# A nanobody against ABC-three component system middle component 7

The target is ABC-three component system middle component 7, from Gammaproteobacteria.

Target sequence: MPNKTIPLEESSLYKACQLLEVLESPIDLVELYQKNKKIFSDMSSYIDALDMLYILGKIDVKEGVVHFA

Starting nanobody, numbered sequentially along the chain: EVQLVESGGGLVEAGGSLRLSCVASGLTGSITSMAWFRQVPGQEREFVSHIRWRIGFAYYADSVKGRFTISRDNAKNAMYLQMNELKPDDTAVYYCAAITRYPDSLEYPSDYEFWGQGTQVTVSS

Backbone model:
């Protein structure tokens, strides 16, 4: 009985796109999380989103600092 | 598949340091996280630390926080565990683990798909 769906605005990819729209570069990884807690309820989902942006070639992370790629 | 080989274990006196290495080979491009676990005979594998592979974000079990540091070198496909202020309670076989998926948790052995053969760390008093 698979009637559960994840609303678009709750998906990891959608949240990654929201993060990209507000990203200031360069910014500390932890500071970026703290400023965007309305998008992300926990660190794990935030890191998943960053990883997706990294895979897509949108960001790089060096010594805990997020950069536009 | 991904193959993992640990090294760097040995015998050390309490208060000493050791550095463990884990080298990944095979289809390593899809690794999302790697971890260290440890096991005392007769007990289940205990979480030590994990690192989010591409981002470099690390997390530690409370028992090792402040004493152990996990790191990685993506170019060498290698993960490291610097173990300082070692205690007899840290004596165990240390295992490297890796995963290519995004699970809800990264602190349980069942979260990881690939495992090394382990390296023995013995801390004498």
């Amino acid at each position: 009985m698979p009637n559960k769906t994840i609303p678009l605005e709750e998906s990891s990819l959608y949240k990654a796109c929201q993060l990209l729209e507000v990203l200031e570069s360069p910014i500390d990884l932890v500071e970026l999380y703290q400023k965007n807690k309305k998008i992300f309820s926990d660190m794990s989902s935030y890191i998943d989103a960053l990883d997706m942006l990294y895979i897509l070639g949108k960001i790089d992370v060096k010594e805990g600092v997020v950069h536009f790629a | 598949e991904v193959q993992l080989v640990e090294s760097g274990g040995g015998l050390v006196e309490a208060g000493g340091s050791l550095r463990l290495s884990c080298v990944a080979s095979g289809l390593t491009g899809s690794i999302t996280s790697m971890a260290w676990f440890r096991q005392v005979p007769g007990q289940e594998r205990e979480f030590v630390s994990h690192i989010r592979w591409r981002i470099g974000f690390a997390y530690y079990a409370d028992s090792v926080k402040g004493r152990f540091t996990i790191s990685r070198d993506n170019a060498k496909n290698a993960m490291y565990l610097q173990m300082n202020e070692l205690k007899p309670d840290d004596t165990a076989v240390y295992y490297c683990a890796a995963i290519t998926r995004y699970p809800d948790s990264l602190e349980y052995p069942s979260d990881y798909e690939f495992w090394g053969q382990g390296t023995q760390v013995t801390v004498s008093s």

All structures and binding effects described here are computed rather than measured.

## The CDR2 surface facing target M43 and I47

The first mutant is T32->V + Y59->F, in the binder's CDR1 and CDR2 respectively. Neither original residue keeps a steady contact with the target. The pair comes out ahead in the prediction and becomes the baseline, the design on which further mutations are made. V32 stays out of contact, while F59 now rests against target M43. Removing the hydroxyl may suit the ring to this nonpolar neighbour, though the two mutations cannot be credited separately.

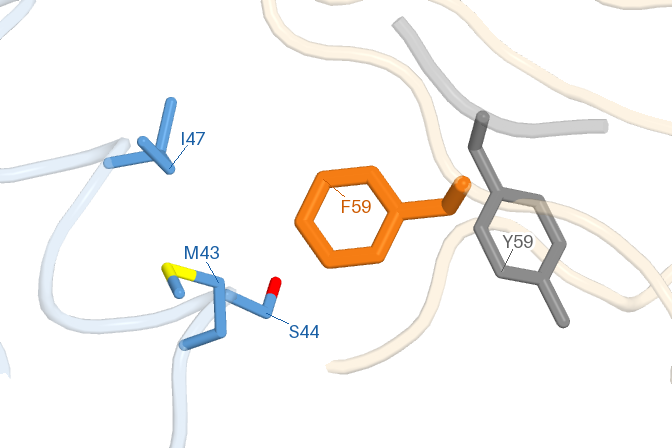
Y59->F near target M43, S44 and I47, with the old side chain in gray, the new one in orange and target residues in blue. Here and below, any dashes link polar atoms that lie close in one sampled model; the discussion ignores those that don't recur across predictions.

In R52->K + F57->L, the original arginine lies against target I47 and forms a salt bridge with D48, while the phenylalanine covers target L29, M43 and I47. This mutant is predicted to bind far more weakly, and the baseline stays. No reliable bound arrangement emerges. Lysine keeps the charge and leucine the hydrophobicity, so the guanidinium group, the broad ring or both may matter.

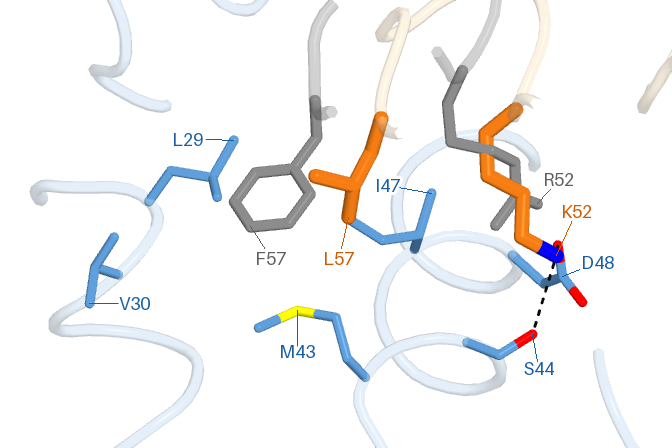
R52->K + F57->L with target L29, M43, I47 and D48.

F57->Y adds a hydroxyl to the ring covering target L29, M43 and I47. Predicted binding is tighter, and Y57 joins the baseline. The tyrosine touches the same residues, so the contacts do not explain the gain.

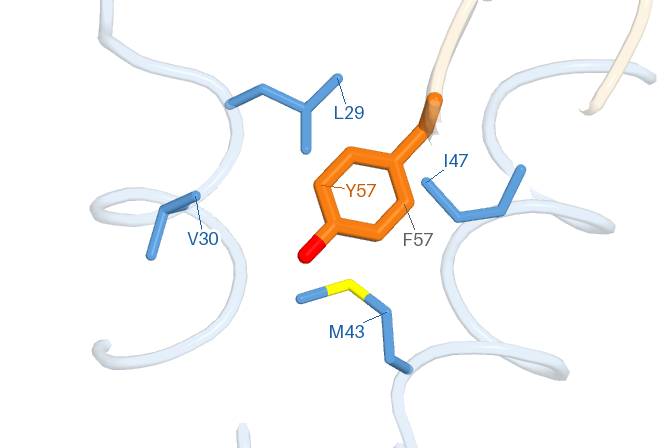
F57->Y beside target L29, V30, M43 and I47.

## Around target L50 and D51

I55->L rearranges the branching of a CDR2 side chain that sits against target I47, L50 and D51. The mutant comes out far behind in the prediction and is dropped. Leucine keeps target L50 and D51 and reaches Y54 and V61, but loses I47; binder F59 also picks up target S44. Since the two residues are isomers, the site probably depends on the shape of isoleucine as well as its hydrophobicity.

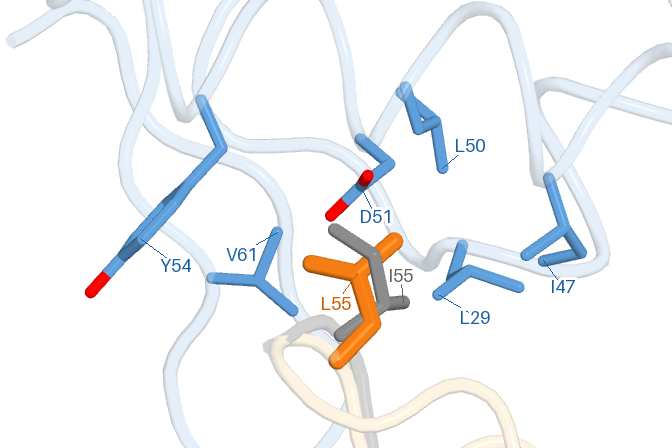
I55->L among target I47, L50, D51, Y54 and V61.

I55->W + Y102->H replaces the same isoleucine along with a CDR3 tyrosine that touches target D48, D51 and M52 and hydrogen-bonds to D51. Much weaker binding is predicted, and neither mutation is kept. The nanobody cannot be placed on the target with confidence. Tryptophan may be too bulky, and the shorter histidine may fail to reproduce the tyrosine's contacts.

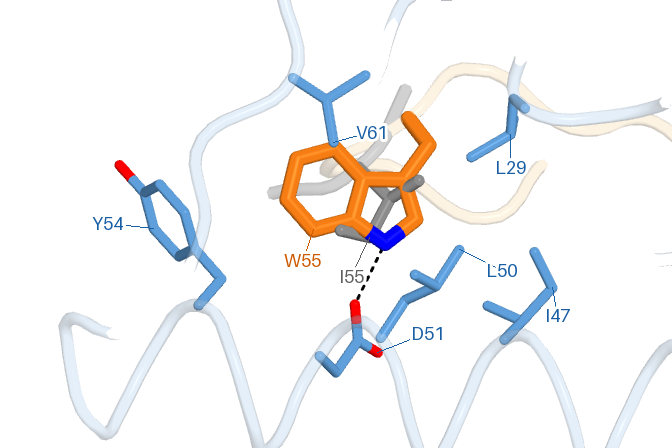
I55->W with target I47, L50, D51 and V61.

I55->W + P103->Y pairs that tryptophan with a mutation of a CDR3 proline that only grazes target L8. This mutant also falls far behind in the prediction, leaving the baseline as it is. Its binding geometry is again uncertain. The shared tryptophan is the natural suspect, although neither mutant tests it alone.

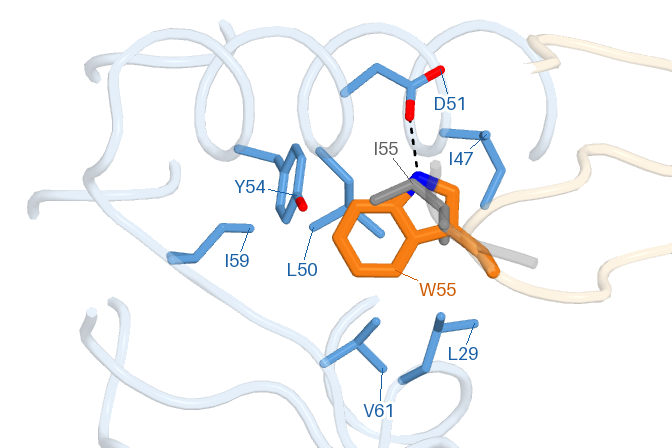
I55->W with target I47, L50, D51, Y54, I59 and V61.

## Along target S44, D48 and D51

L106->F alters a CDR3 residue that has no lasting contact with the target. The mutant is predicted to bind more tightly and becomes the baseline. F106 brushes target S44 and D48, and binder F59 gains contact with S44. With so little direct contact, the new ring may help mainly by settling the surrounding interface.

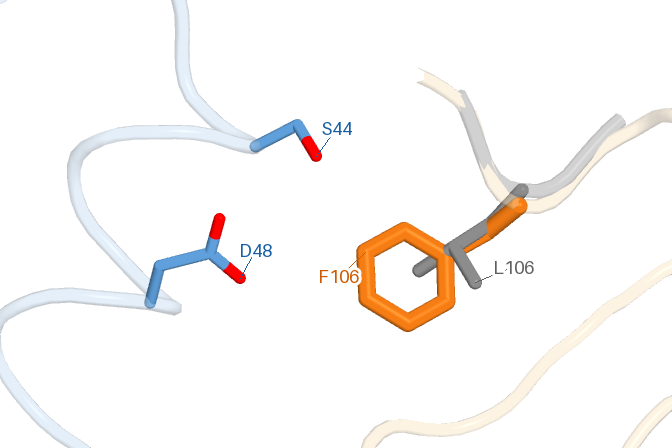
L106->F near target S44 and D48.

R52->Q puts a neutral amide in place of the binder arginine, which in this baseline hydrogen-bonds to the backbone and side chain of target S44, leans on I47 and pairs with D48. The prediction puts the mutant far behind, so R52 stays. Glutamine retains only the contact with I47. Elsewhere, binder I55 loses target I47 and D51, and binder Y57 loses M43, while binder R54, Y57 and Y102 gain packing against target D51, G64 and I47 respectively. The arginine's polar bonds likely both hold the target and position the rest of the loop.

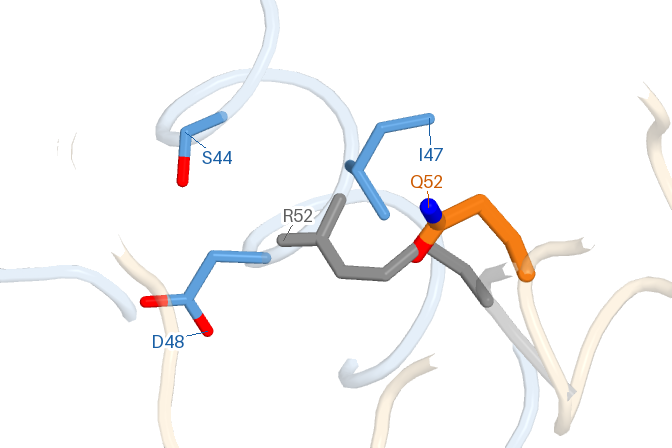
R52->Q beside target S44, I47 and D48.

R54->F + Y57->G changes two CDR2 residues. Binder R54 forms a salt bridge with target D51 and lies along target Y54 and I55, while binder Y57 covers target L29, M43 and I47. Predicted binding is far weaker, and the pair is set aside. F54 touches the arginine's former partners but cannot form a salt bridge, and G57 only skims I47. Binder R52 now pairs with target D51, and binder I55 reaches L29, apparently too little to offset the loss of the charge, the ring at 57 or both.

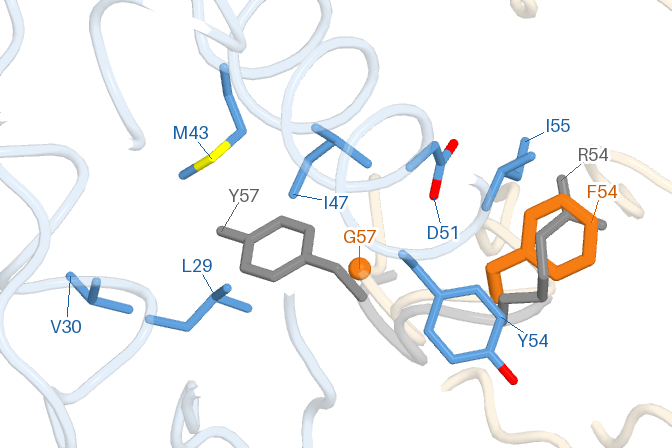
R54->F + Y57->G with target L29, M43, I47, D51, Y54 and I55.

R52->M places a long, uncharged side chain where the arginine engages target S44, I47 and D48. It comes out far behind in the prediction and is not retained. The modelled complex is too uncertain for its contacts to be read. Methionine could in principle cover I47, but presumably cannot replace the polar bonds.

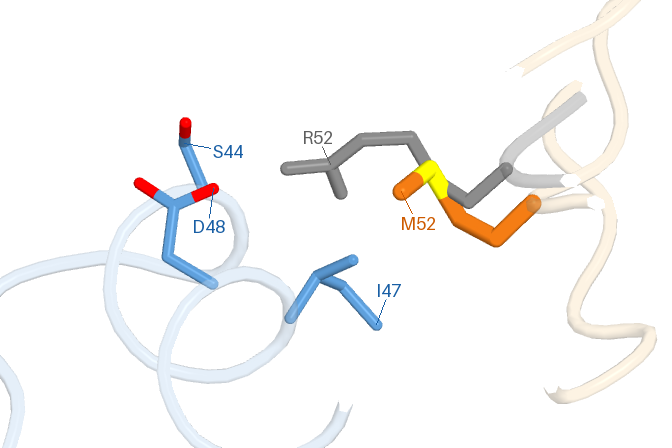
R52->M beside target S44, I47 and D48.

R52->E reverses the charge of the same binder residue, the partner of target D48. The mutant is predicted to bind much more weakly, and the baseline holds. No dependable placement is found. Repulsion from the acidic target residues D48 and D51 may add to the cost of losing the salt bridge.

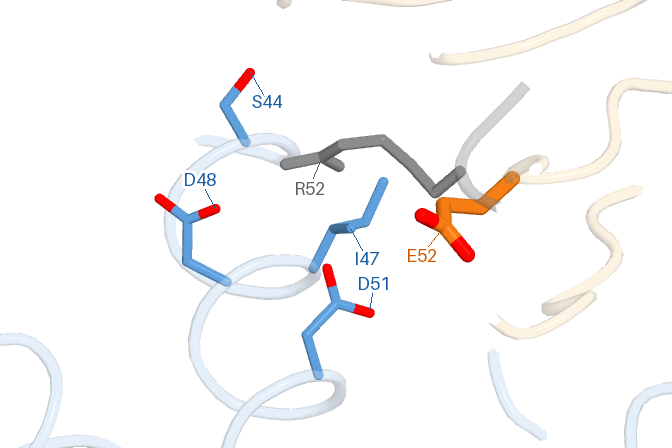
R52->E with target S44, I47, D48 and D51.

## The nonpolar patch and its rim

Y57->F removes the hydroxyl from the binder ring lying over target L29, M43 and I47. Predicted binding is essentially unchanged, and Y57 remains in the baseline. Phenylalanine covers the same residues. The ring therefore seems to do most of the work, and the earlier advantage of tyrosine does not clearly carry into this background.

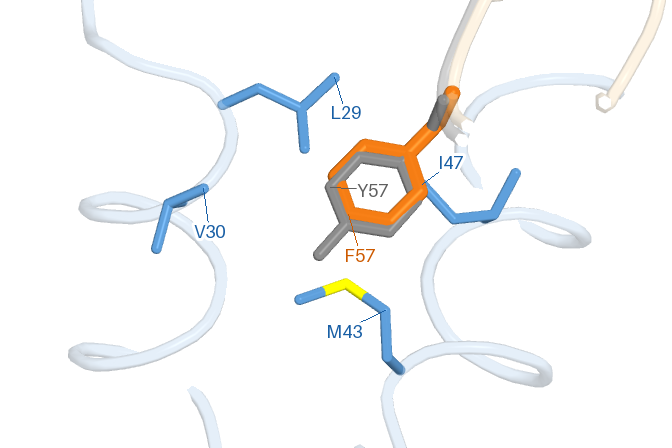
Y57->F beside target L29, V30, M43 and I47.

I55->H introduces a polar ring where the binder's isoleucine meets target I47, L50 and D51. In the prediction it lands far behind, and isoleucine is kept. Histidine hydrogen-bonds to target D51 and touches L29, L50 and V61, but loses I47, as leucine does. Binder R52 gains a salt bridge with D51, while binder R54 loses contact with target I55. The added polar bonds apparently cannot make up for a poorer fit.

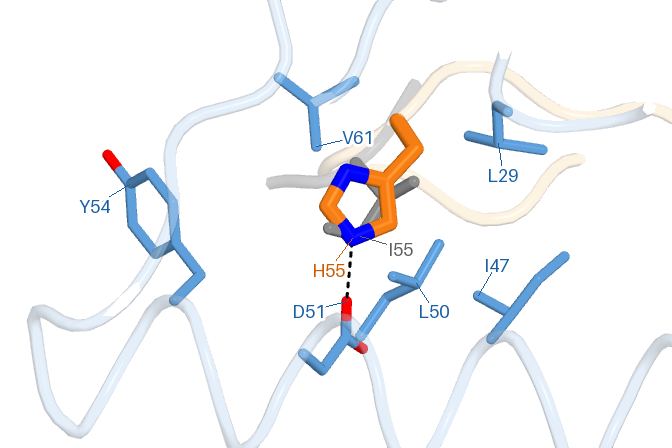
I55->H among target L29, I47, L50, D51 and V61.

F59->K + F106->I replaces two binder rings: F59 rests on target M43 and S44, and F106 lightly touches S44 and D48. The mutant is predicted to bind more weakly, so both rings stay. Neither new residue holds a steady contact, and binder R52 loses its hydrogen bonds to target S44. One or both rings may thus support the arginine's position as well as touching the target themselves.

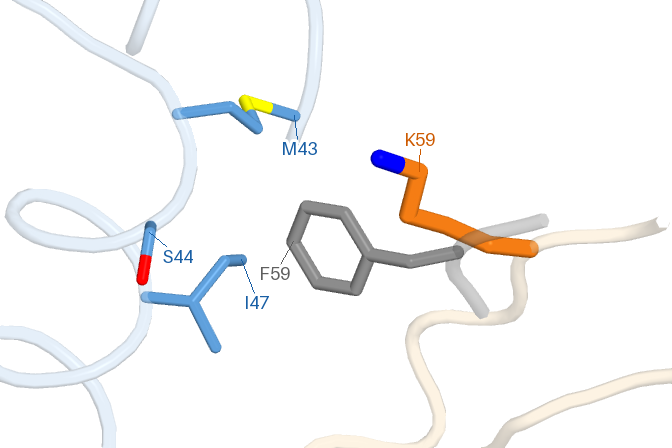
F59->K near target M43, S44 and I47.

## The CDR2 salt bridges

R54->G + Y57->F removes the binder side chain that pairs with target D51 and lies along target Y54 and I55, and trims the hydroxyl from the ring over L29, M43 and I47. The pair comes out far behind in the prediction and is discarded. F57 keeps its contacts, but G54 scarcely reaches target Y54. Binder R52 gains packing and a salt bridge with D51 while losing its bond to the S44 backbone, and binder I55 loses D51. Because Y57->F alone is about neutral, the loss most likely comes from R54->G.

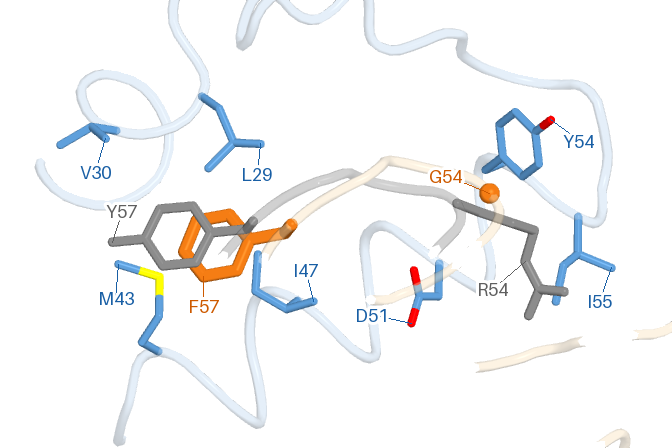
R54->G + Y57->F with target L29, M43, I47, D51, Y54 and I55.

R52->F offers an aromatic ring in place of the arginine that engages target S44, I47 and D48. Far weaker binding is predicted, and the baseline stands. The mutant yields no trustworthy bound structure. A phenyl ring offers neither the charge nor the hydrogen-bond donors that this site appears to need.

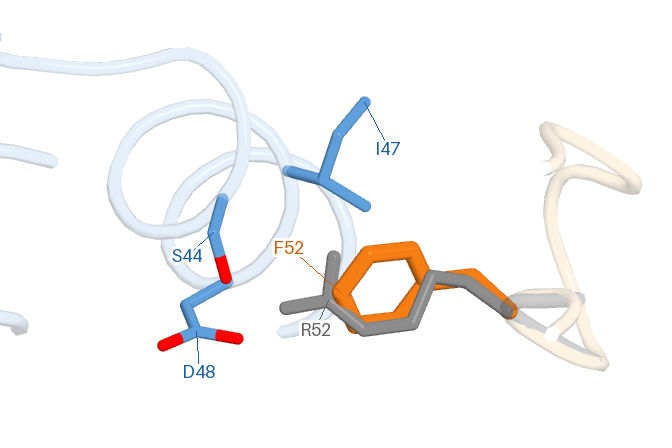
R52->F, laid onto the baseline's pose, with target S44, I47 and D48.

## The interface as a whole

The best design carries T32->V + F57->Y + Y59->F + L106->F. It comes out far ahead of the starting nanobody in the prediction, and its interface is modelled with confidence.

Final sequence: EVQLVESGGGLVEAGGSLRLSCVASGLTGSIVSMAWFRQVPGQEREFVSHIRWRIGYAFYADSVKGRFTISRDNAKNAMYLQMNELKPDDTAVYYCAAITRYPDSFEYPSDYEFWGQGTQVTVSS

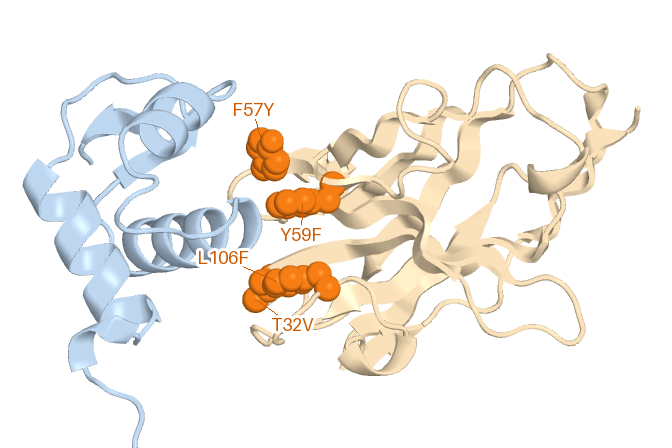
The whole final complex, with the target in pale blue, the binder in pale orange and the side chains that differ from the start as orange spheres.

The predictions favor a binder whose CDR2 meets both the acidic and the nonpolar residues of the target's helical surface. They favor arginine at binder position 52, for target S44 and D48, and at 54, for target D51, Y54 and I55. At binder position 55 they favor isoleucine, fitted against target I47 and L50. Position 57 calls for an aromatic ring, tyrosine or phenylalanine, over target L29, M43 and I47, and phenylalanines at 59 and 106 suit the rim around target S44. Binder Y102 adds packing and a hydrogen bond to target D51, although no mutant isolates its contribution.

The predictions disfavor removing either arginine, reshaping or enlarging the isoleucine, and stripping away the aromatic rings, even when the mutant picks up new contacts elsewhere.